Fitting a Helical Minibinder to a Sigma-70 Region 2 Domain Protein

This site posed a problem of mixed chemistry: exposed tryptophans and aliphatic side chains lay among acids, amides and arginines, so a binder had to cover greasy patches without stranding polar groups. The target was an RNA polymerase sigma-70 region 2 domain-containing protein from Actinomycetes, and the binder was a 73-residue, two-helix miniprotein. Every structure and every gain, loss or tie described here was computed, not measured.

Target sequence: MQDQPNAELLALAHAGDQHAWQEIIDRHIRLVWAVARSHRLSPEDAADVNQAVWLILAENLTTIRNPERLSAWLATTARRESLAVLRLRGREQPVDLWDSVDEDPTPEDLVVDLDTDSHLWRAYTGLTDRCRQILHLFAFAPEMPFQQVAAAVGIPSNSLGPTRGRCLDVLRRRLARMEVVR

Starting binder: SSKKDKLEYEIFILEAIIKSLEKFLKSLEEFMEKDDGDGDNNKWTKELIEILREAIEEHKKKLEKTKEKLKRL

Predicted complex (target, then binder):
């Protein structure tokens, strides 16, 4: 089951296969947890976010049109749920939701809908699975040591730094192209 | 009814989350047992292990609360 494509796992999970659900969670729990932790939530609130993300996925299994974007979808959902919790606690200062500067997507466009376009999100989701995992862990789990990141991704520790550097270069180039084409 | 089904599904998801976090914890503990002697890396890994243990306990608390809600239905 570790080598099954996400599309196959999502179809099995939709059919009620509990093993497929466990595998989906096993593959992505570190990302979802890292995103929630990056928002400095209390341990209780981080647990609430982590649970909510998987329940939202369950309610939206048929709306995942591109299973290769599952990691991106989960990261977006985890961020949205984390910000919602912070609003409830009065800890997030509202960034002007009116988007008074330019034509950026609205907050509603960033909800579970994978049709939301933003330059960073499009550049990020265009990376290889390995690059996305590496960059997510470094960006959203800063407490994770290099050796554990390397183990989680399945590469030698002495390869992690150079691989991360190449992944960042790819991301930077994609962002630059998107900003020029705007 | 639908409230019962929803709580049962929440319980299943919480159990899967806990199992997944425990696998992650086990992998970190095994990494520390095979450690190459880099004391600074061990300190970072030890801190992550403690944070992960706390996360597991929080999800276990939520699991127990959800099970109690189900009993009241």

Each mutant was compared with the parent sequence, meaning the best design up to that point. Swaps always refer to the binder.

1. E10K, S20N and H59Q replaced residues that touched target Leu55, hydrogen-bonded to target Asp26, and hydrogen-bonded to target Asn50, respectively. The mutant was predicted to bind far worse, and no reliable complex emerged. Disturbing both hydrogen bonds may have been costly, though the swaps could not be judged separately.

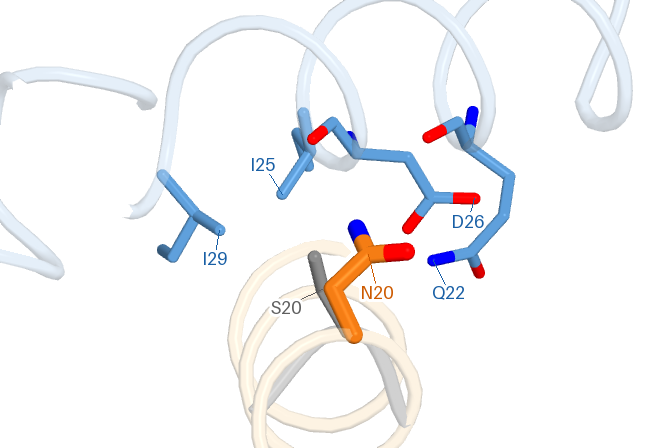
S20N near target Asp26 and Ile29, with the old side chain gray, the new one orange and target residues blue. The close-ups each come from a single predicted structure, whose polar contacts are dashed; only those that persist from model to model count as bonds in the text.

2. W44M and E54I changed residues resting on target Glu143 and Pro43, while K62V removed a lysine that paired with target Asp48 and hydrogen-bonded to Gln51. Predicted binding was worse. The binder shifted: Met44 met target Leu120, Ile54 stayed on Pro43, and Val62 only grazed Gln51. Valine, short and nonpolar, probably could not replace lysine's polar links.

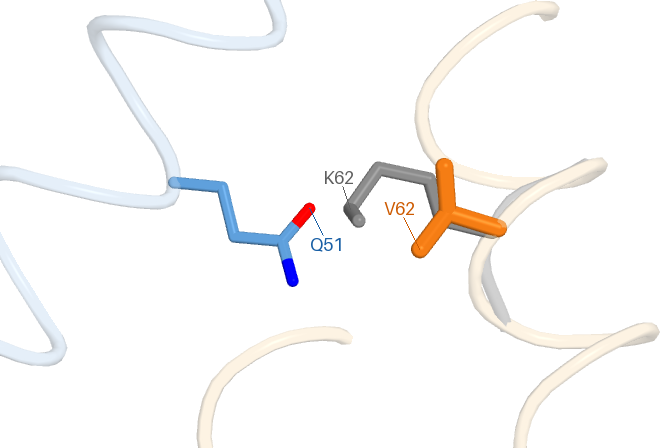
K62V beside target Gln51.

3. E10T, A16P and L28M altered a contact with target Leu55, a backbone hydrogen bond to target Gln22, and a leucine with no steady partner. This mutant was predicted to bind far worse. Pro16 kept the bond and Met28 reached target Phe140, but the binder moved, and its Ile17 left target Ile29 and Gln51. Proline plausibly strained the first helix.

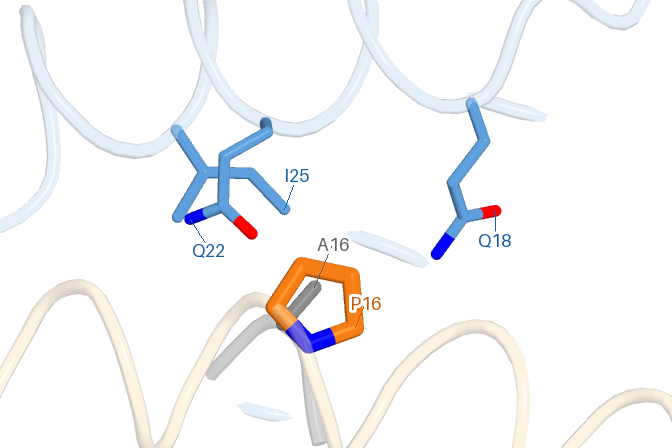
A16P near target Gln18, Gln22 and Ile25.

4. S20K and L21P replaced neighbors that both lay against target Ile29, the serine also bonding to Asp26. The prediction was for far worse binding, with no dependable pose. Lysine might have crowded a snug position, and proline lacks the amide hydrogen that a helix uses.

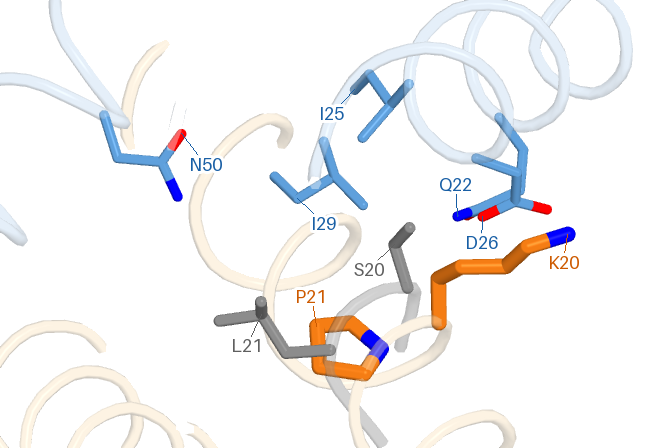
S20K and L21P near target Asp26 and Ile29.

5. F12M exchanged a ring lying on target Gln18 and Trp21, and A55M lengthened a side chain touching target Trp33. The pair was predicted to bind better and became the parent sequence. In a shifted pose, Met12 kept both partners, while Met55 spanned target Trp33, Ala46, Ala47 and Asn50. Methionine seemed to fill space that alanine had left empty, although either swap could have contributed.

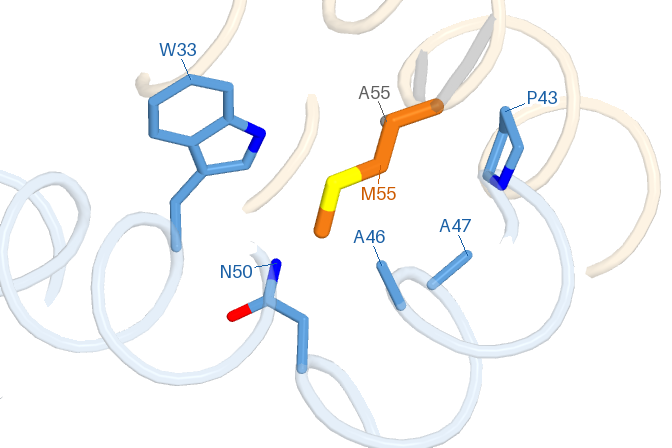
A55M among target Trp33, Ala46, Ala47 and Asn50.

6. E10R changed a glutamate that now only brushed target Leu55, L48Q a leucine against target Trp33, His136 and Phe140, and E58I a glutamate beside target Glu44 and Ala47. Binding was predicted to be better, so all three were carried forward. Arg10 settled on Leu55, Gln48 made only glancing contacts, and Ile58 covered target Pro43, Glu44 and Ala47. Relieving the repulsion between two glutamates may have helped.

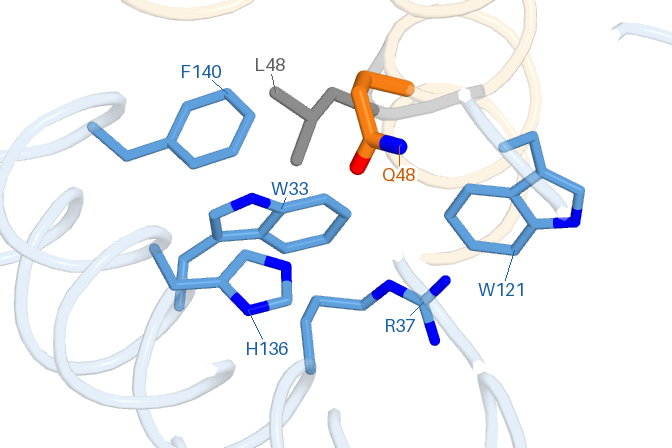
L48Q near target Trp33, Arg37, His136 and Phe140.

7. W44E, E47V and L52A replaced a tryptophan then on target Trp121, a glutamate without a steady partner, and a leucine on target Trp33. The mutant was predicted to bind far worse. As the binder shifted, Val47 found target Leu120 and Tyr124, but Glu44 scarcely touched the target and Ala52 lost contact. Giving up two large hydrophobic side chains probably outweighed the new packing.

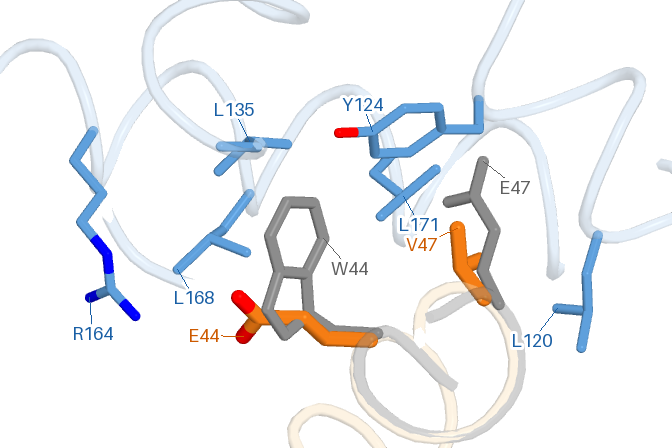
W44E and E47V near target Leu120, Tyr124, Leu135 and Arg164.

8. K19P, F24R and M55I changed residues packed against target Gln22, against Arg30 and Trp33, and against Trp33, Ala46 and Ala47, respectively. Far worse binding was predicted, and the model found no convincing complex. Possible causes included a helix-breaking proline, an arginine facing target Arg30, and isoleucine's shorter reach.

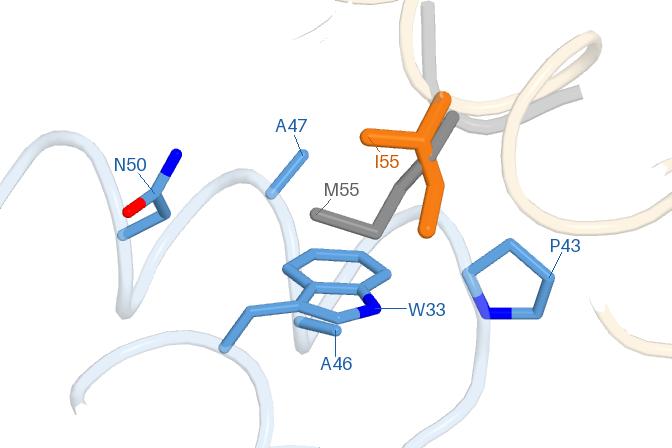
M55I near target Trp33, Ala46 and Ala47.

9. E47L altered a residue with no lasting contact, and K62Y replaced the lysine on target Ala47 and Asp48. Predicted binding was about the same, and the parent sequence stayed. Leu47 found no partner, while Tyr62 packed on target Ala47 and Gln51 and hydrogen-bonded to Asp48, apparently compensating for the salt bridge.

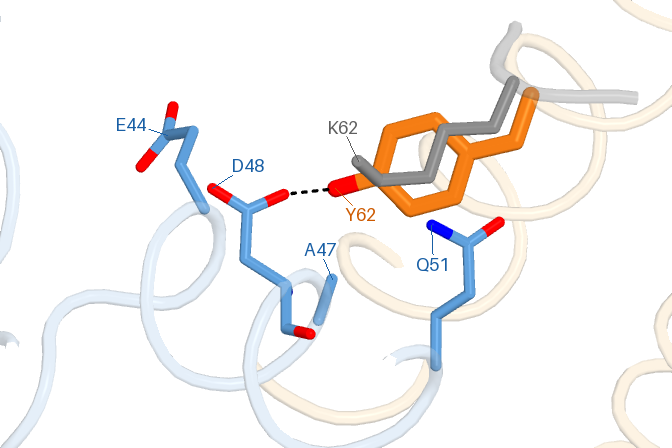
K62Y near target Ala47, Asp48 and Gln51.

10. D5E and the loop swap G37P changed residues lacking steady target contacts, while K62R exchanged the partner of target Asp48. The mutant was predicted to bind about equally well and was not kept. Arg62 preserved the salt bridge and bonded to target Gln51, but binder His59 lost its bond to the target Ala47 backbone, perhaps an even trade.

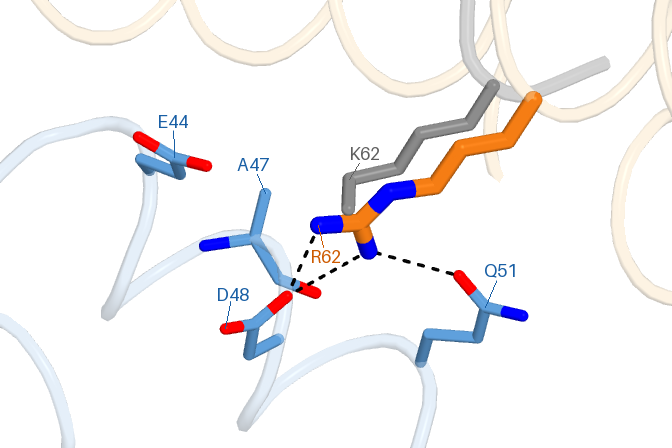
K62R near target Ala47, Asp48 and Gln51.

11. I17K, K19R and L52I replaced residues packing on target Trp54, Gln22 and Trp33, respectively. The combination was predicted to bind far worse and gave no trustworthy pose. Pushing a charge into the hydrophobic contact with Trp54 was a likely cause, though reshaping binder Leu52 could also have mattered.

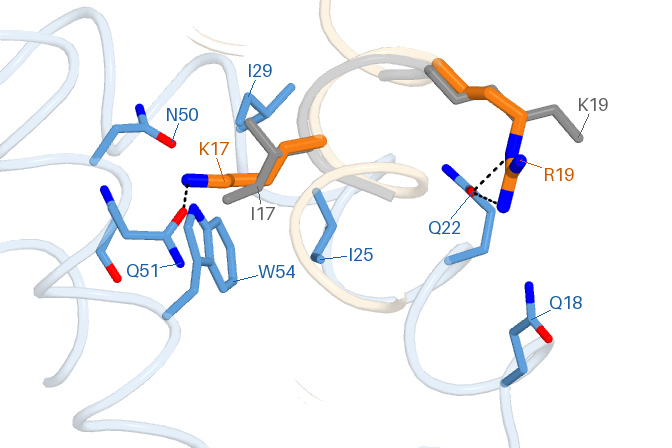
I17K and K19R near target Gln22, Gln51 and Trp54.

12. M12F restored the ring by target Gln18 and Trp21, A16M enlarged the alanine on target Gln22, and F24Q removed a ring from target Arg30 and Trp33. Predicted binding was far worse. The pose shifted, with Phe12 retaining its partners and Met16 adding target Trp21 and Ile25. Gln24 bonded to Arg30, but both it and binder Leu52 lost Trp33. Uncovering that tryptophan probably hurt.

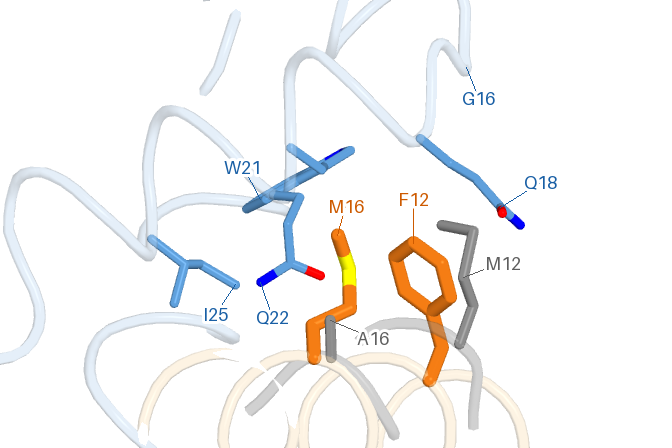
A16M and M12F near target Gln18, Trp21, Gln22 and Ile25.

13. Y9R replaced a tyrosine that bonded to target Trp21 and touched Ala58, A16I enlarged the alanine on target Gln22, and L28K changed an unengaged leucine. This mutant was predicted to bind better and became the parent sequence. Ile16 packed on target Trp21, Gln22 and Ile25. Arg9 formed a salt bridge with target Glu59, and Lys28 formed another with Glu143 while bonding to the Phe140 backbone. Charge pairing and fuller packing may both have contributed.

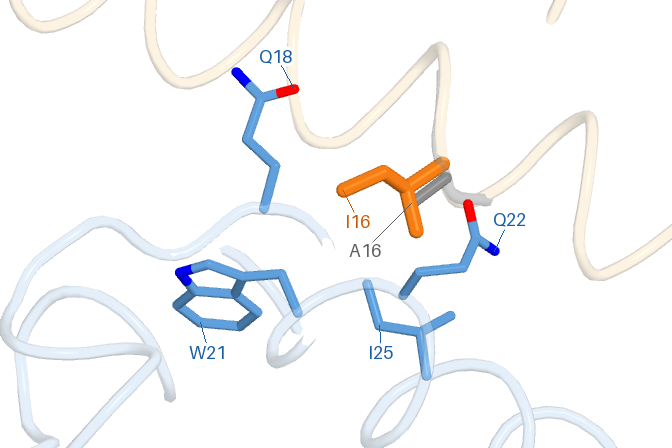
A16I among target Trp21, Gln22 and Ile25.

14. F31V shrank a residue on target Pro142 and Glu143, I51Y enlarged one on target Trp33 and Arg37, and K62R again exchanged the partner of target Asp48. Little change in binding was predicted, so the parent sequence remained. Val31 lost contact, Arg62 kept the salt bridge, and Tyr51 reached the backbone of target Leu41 and Ser42 with hydrogen bonds. Gains and losses may have cancelled.

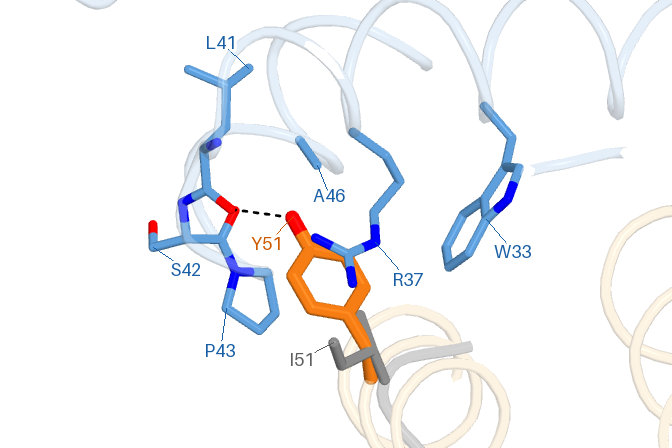
I51Y near target Trp33, Arg37, Leu41 and Ser42.

15. M12W, F31M and L52G changed residues touching target Gln18 and Trp21, Pro142 and Glu143, and Trp33, respectively. The mutant was predicted to bind far worse. Trp12 gained a hydrogen bond to Gln18, but Met31 and Gly52 had no steady partners. Glycine probably left a gap beside Trp33 and loosened the second helix.

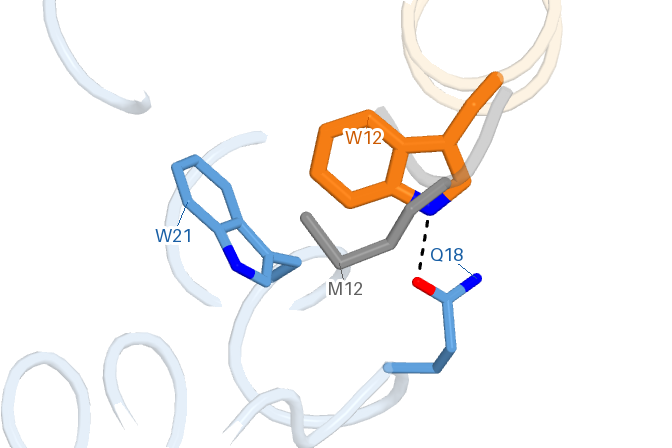
M12W beside target Gln18 and Trp21.

16. L21V, S27Y and F31H replaced a leucine on target Ile29, a serine skimming target Glu143, and the ring on target Pro142 and Glu143. Binding was predicted to be far worse. Val21 hardly reached Ile29, neither new ring engaged, and binder Phe24 lost target Trp33. Binder Phe31 had been replaced once without a net penalty, so looser central packing seemed the likelier explanation.

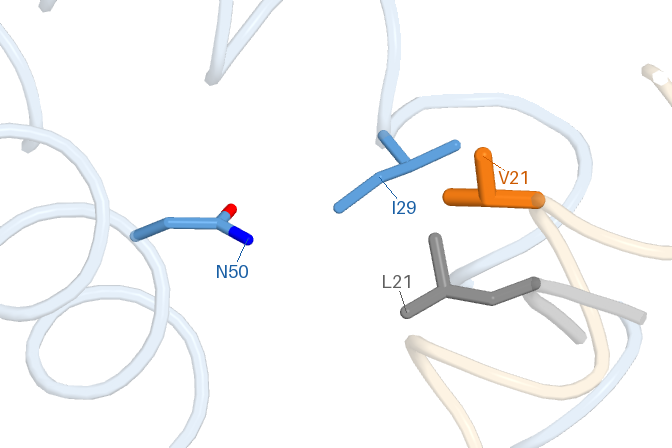
L21V near target Ile29 and Asn50.

17. L14T changed a leucine on target Gln51, and I16L reshaped the contact with target Trp21, Gln22 and Ile25. Predicted binding was essentially unchanged, and the swaps were not adopted. Thr14 hydrogen-bonded to Gln51 and Leu16 covered the same patch, suggesting that both positions allowed some variety.

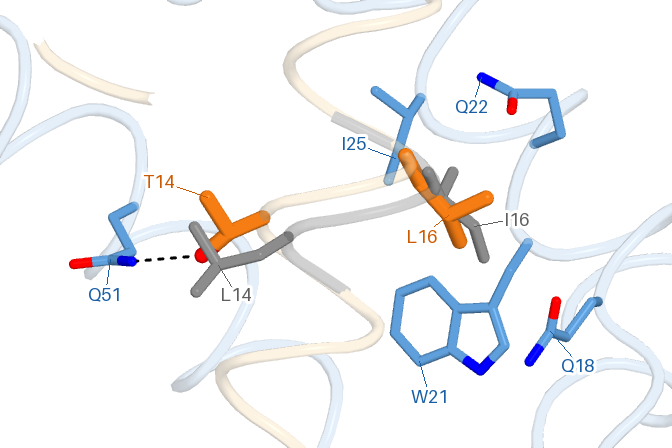
I16L and L14T near target Trp21, Gln22, Ile25 and Gln51.

The best design was mutant 13, which carried Y9R, E10R, F12M, A16I, L28K, L48Q, A55M and E58I. It had a confidently modelled interface and was predicted to bind far better than the starting binder.

Final binder: SSKKDKLERRIMILEIIIKSLEKFLKSKEEFMEKDDGDGDNNKWTKEQIEILREMIEIHKKKLEKTKEKLKRL

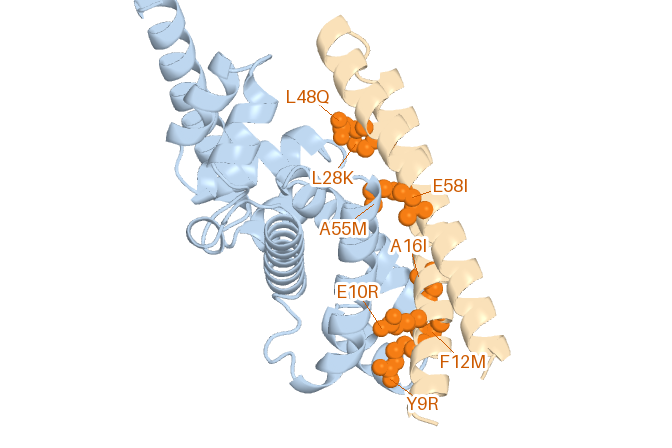
The whole final complex, with the target pale blue, the binder pale orange and side chains that differ from the start as orange spheres.

The predictions favored a hydrophobic center, although grouped swaps left each position's share uncertain. Binder Phe24, Ile51, Leu52 and Met55 surrounded target Trp33, Ile13 and Ile17 covered Trp54, and Leu21 met Ile29. Near target Trp21, the favored binder residues were Met12 and either isoleucine or leucine at 16, and Ile58 suited the surface by target Glu44.

Around that center, the models favored positive binder residues facing target acids: Arg9 at Glu59, Lys23 at Asp26, Lys28 at Glu143, and a long hydrogen-bond donor at 62 (lysine, arginine or tyrosine) at Asp48. Binder Ser20 and His59 supplied hydrogen bonds worth preserving. The predictions argued against prolines within the first helix, a charge at binder position 17, polar replacements for Phe24, and shrinking Leu21 or Leu52.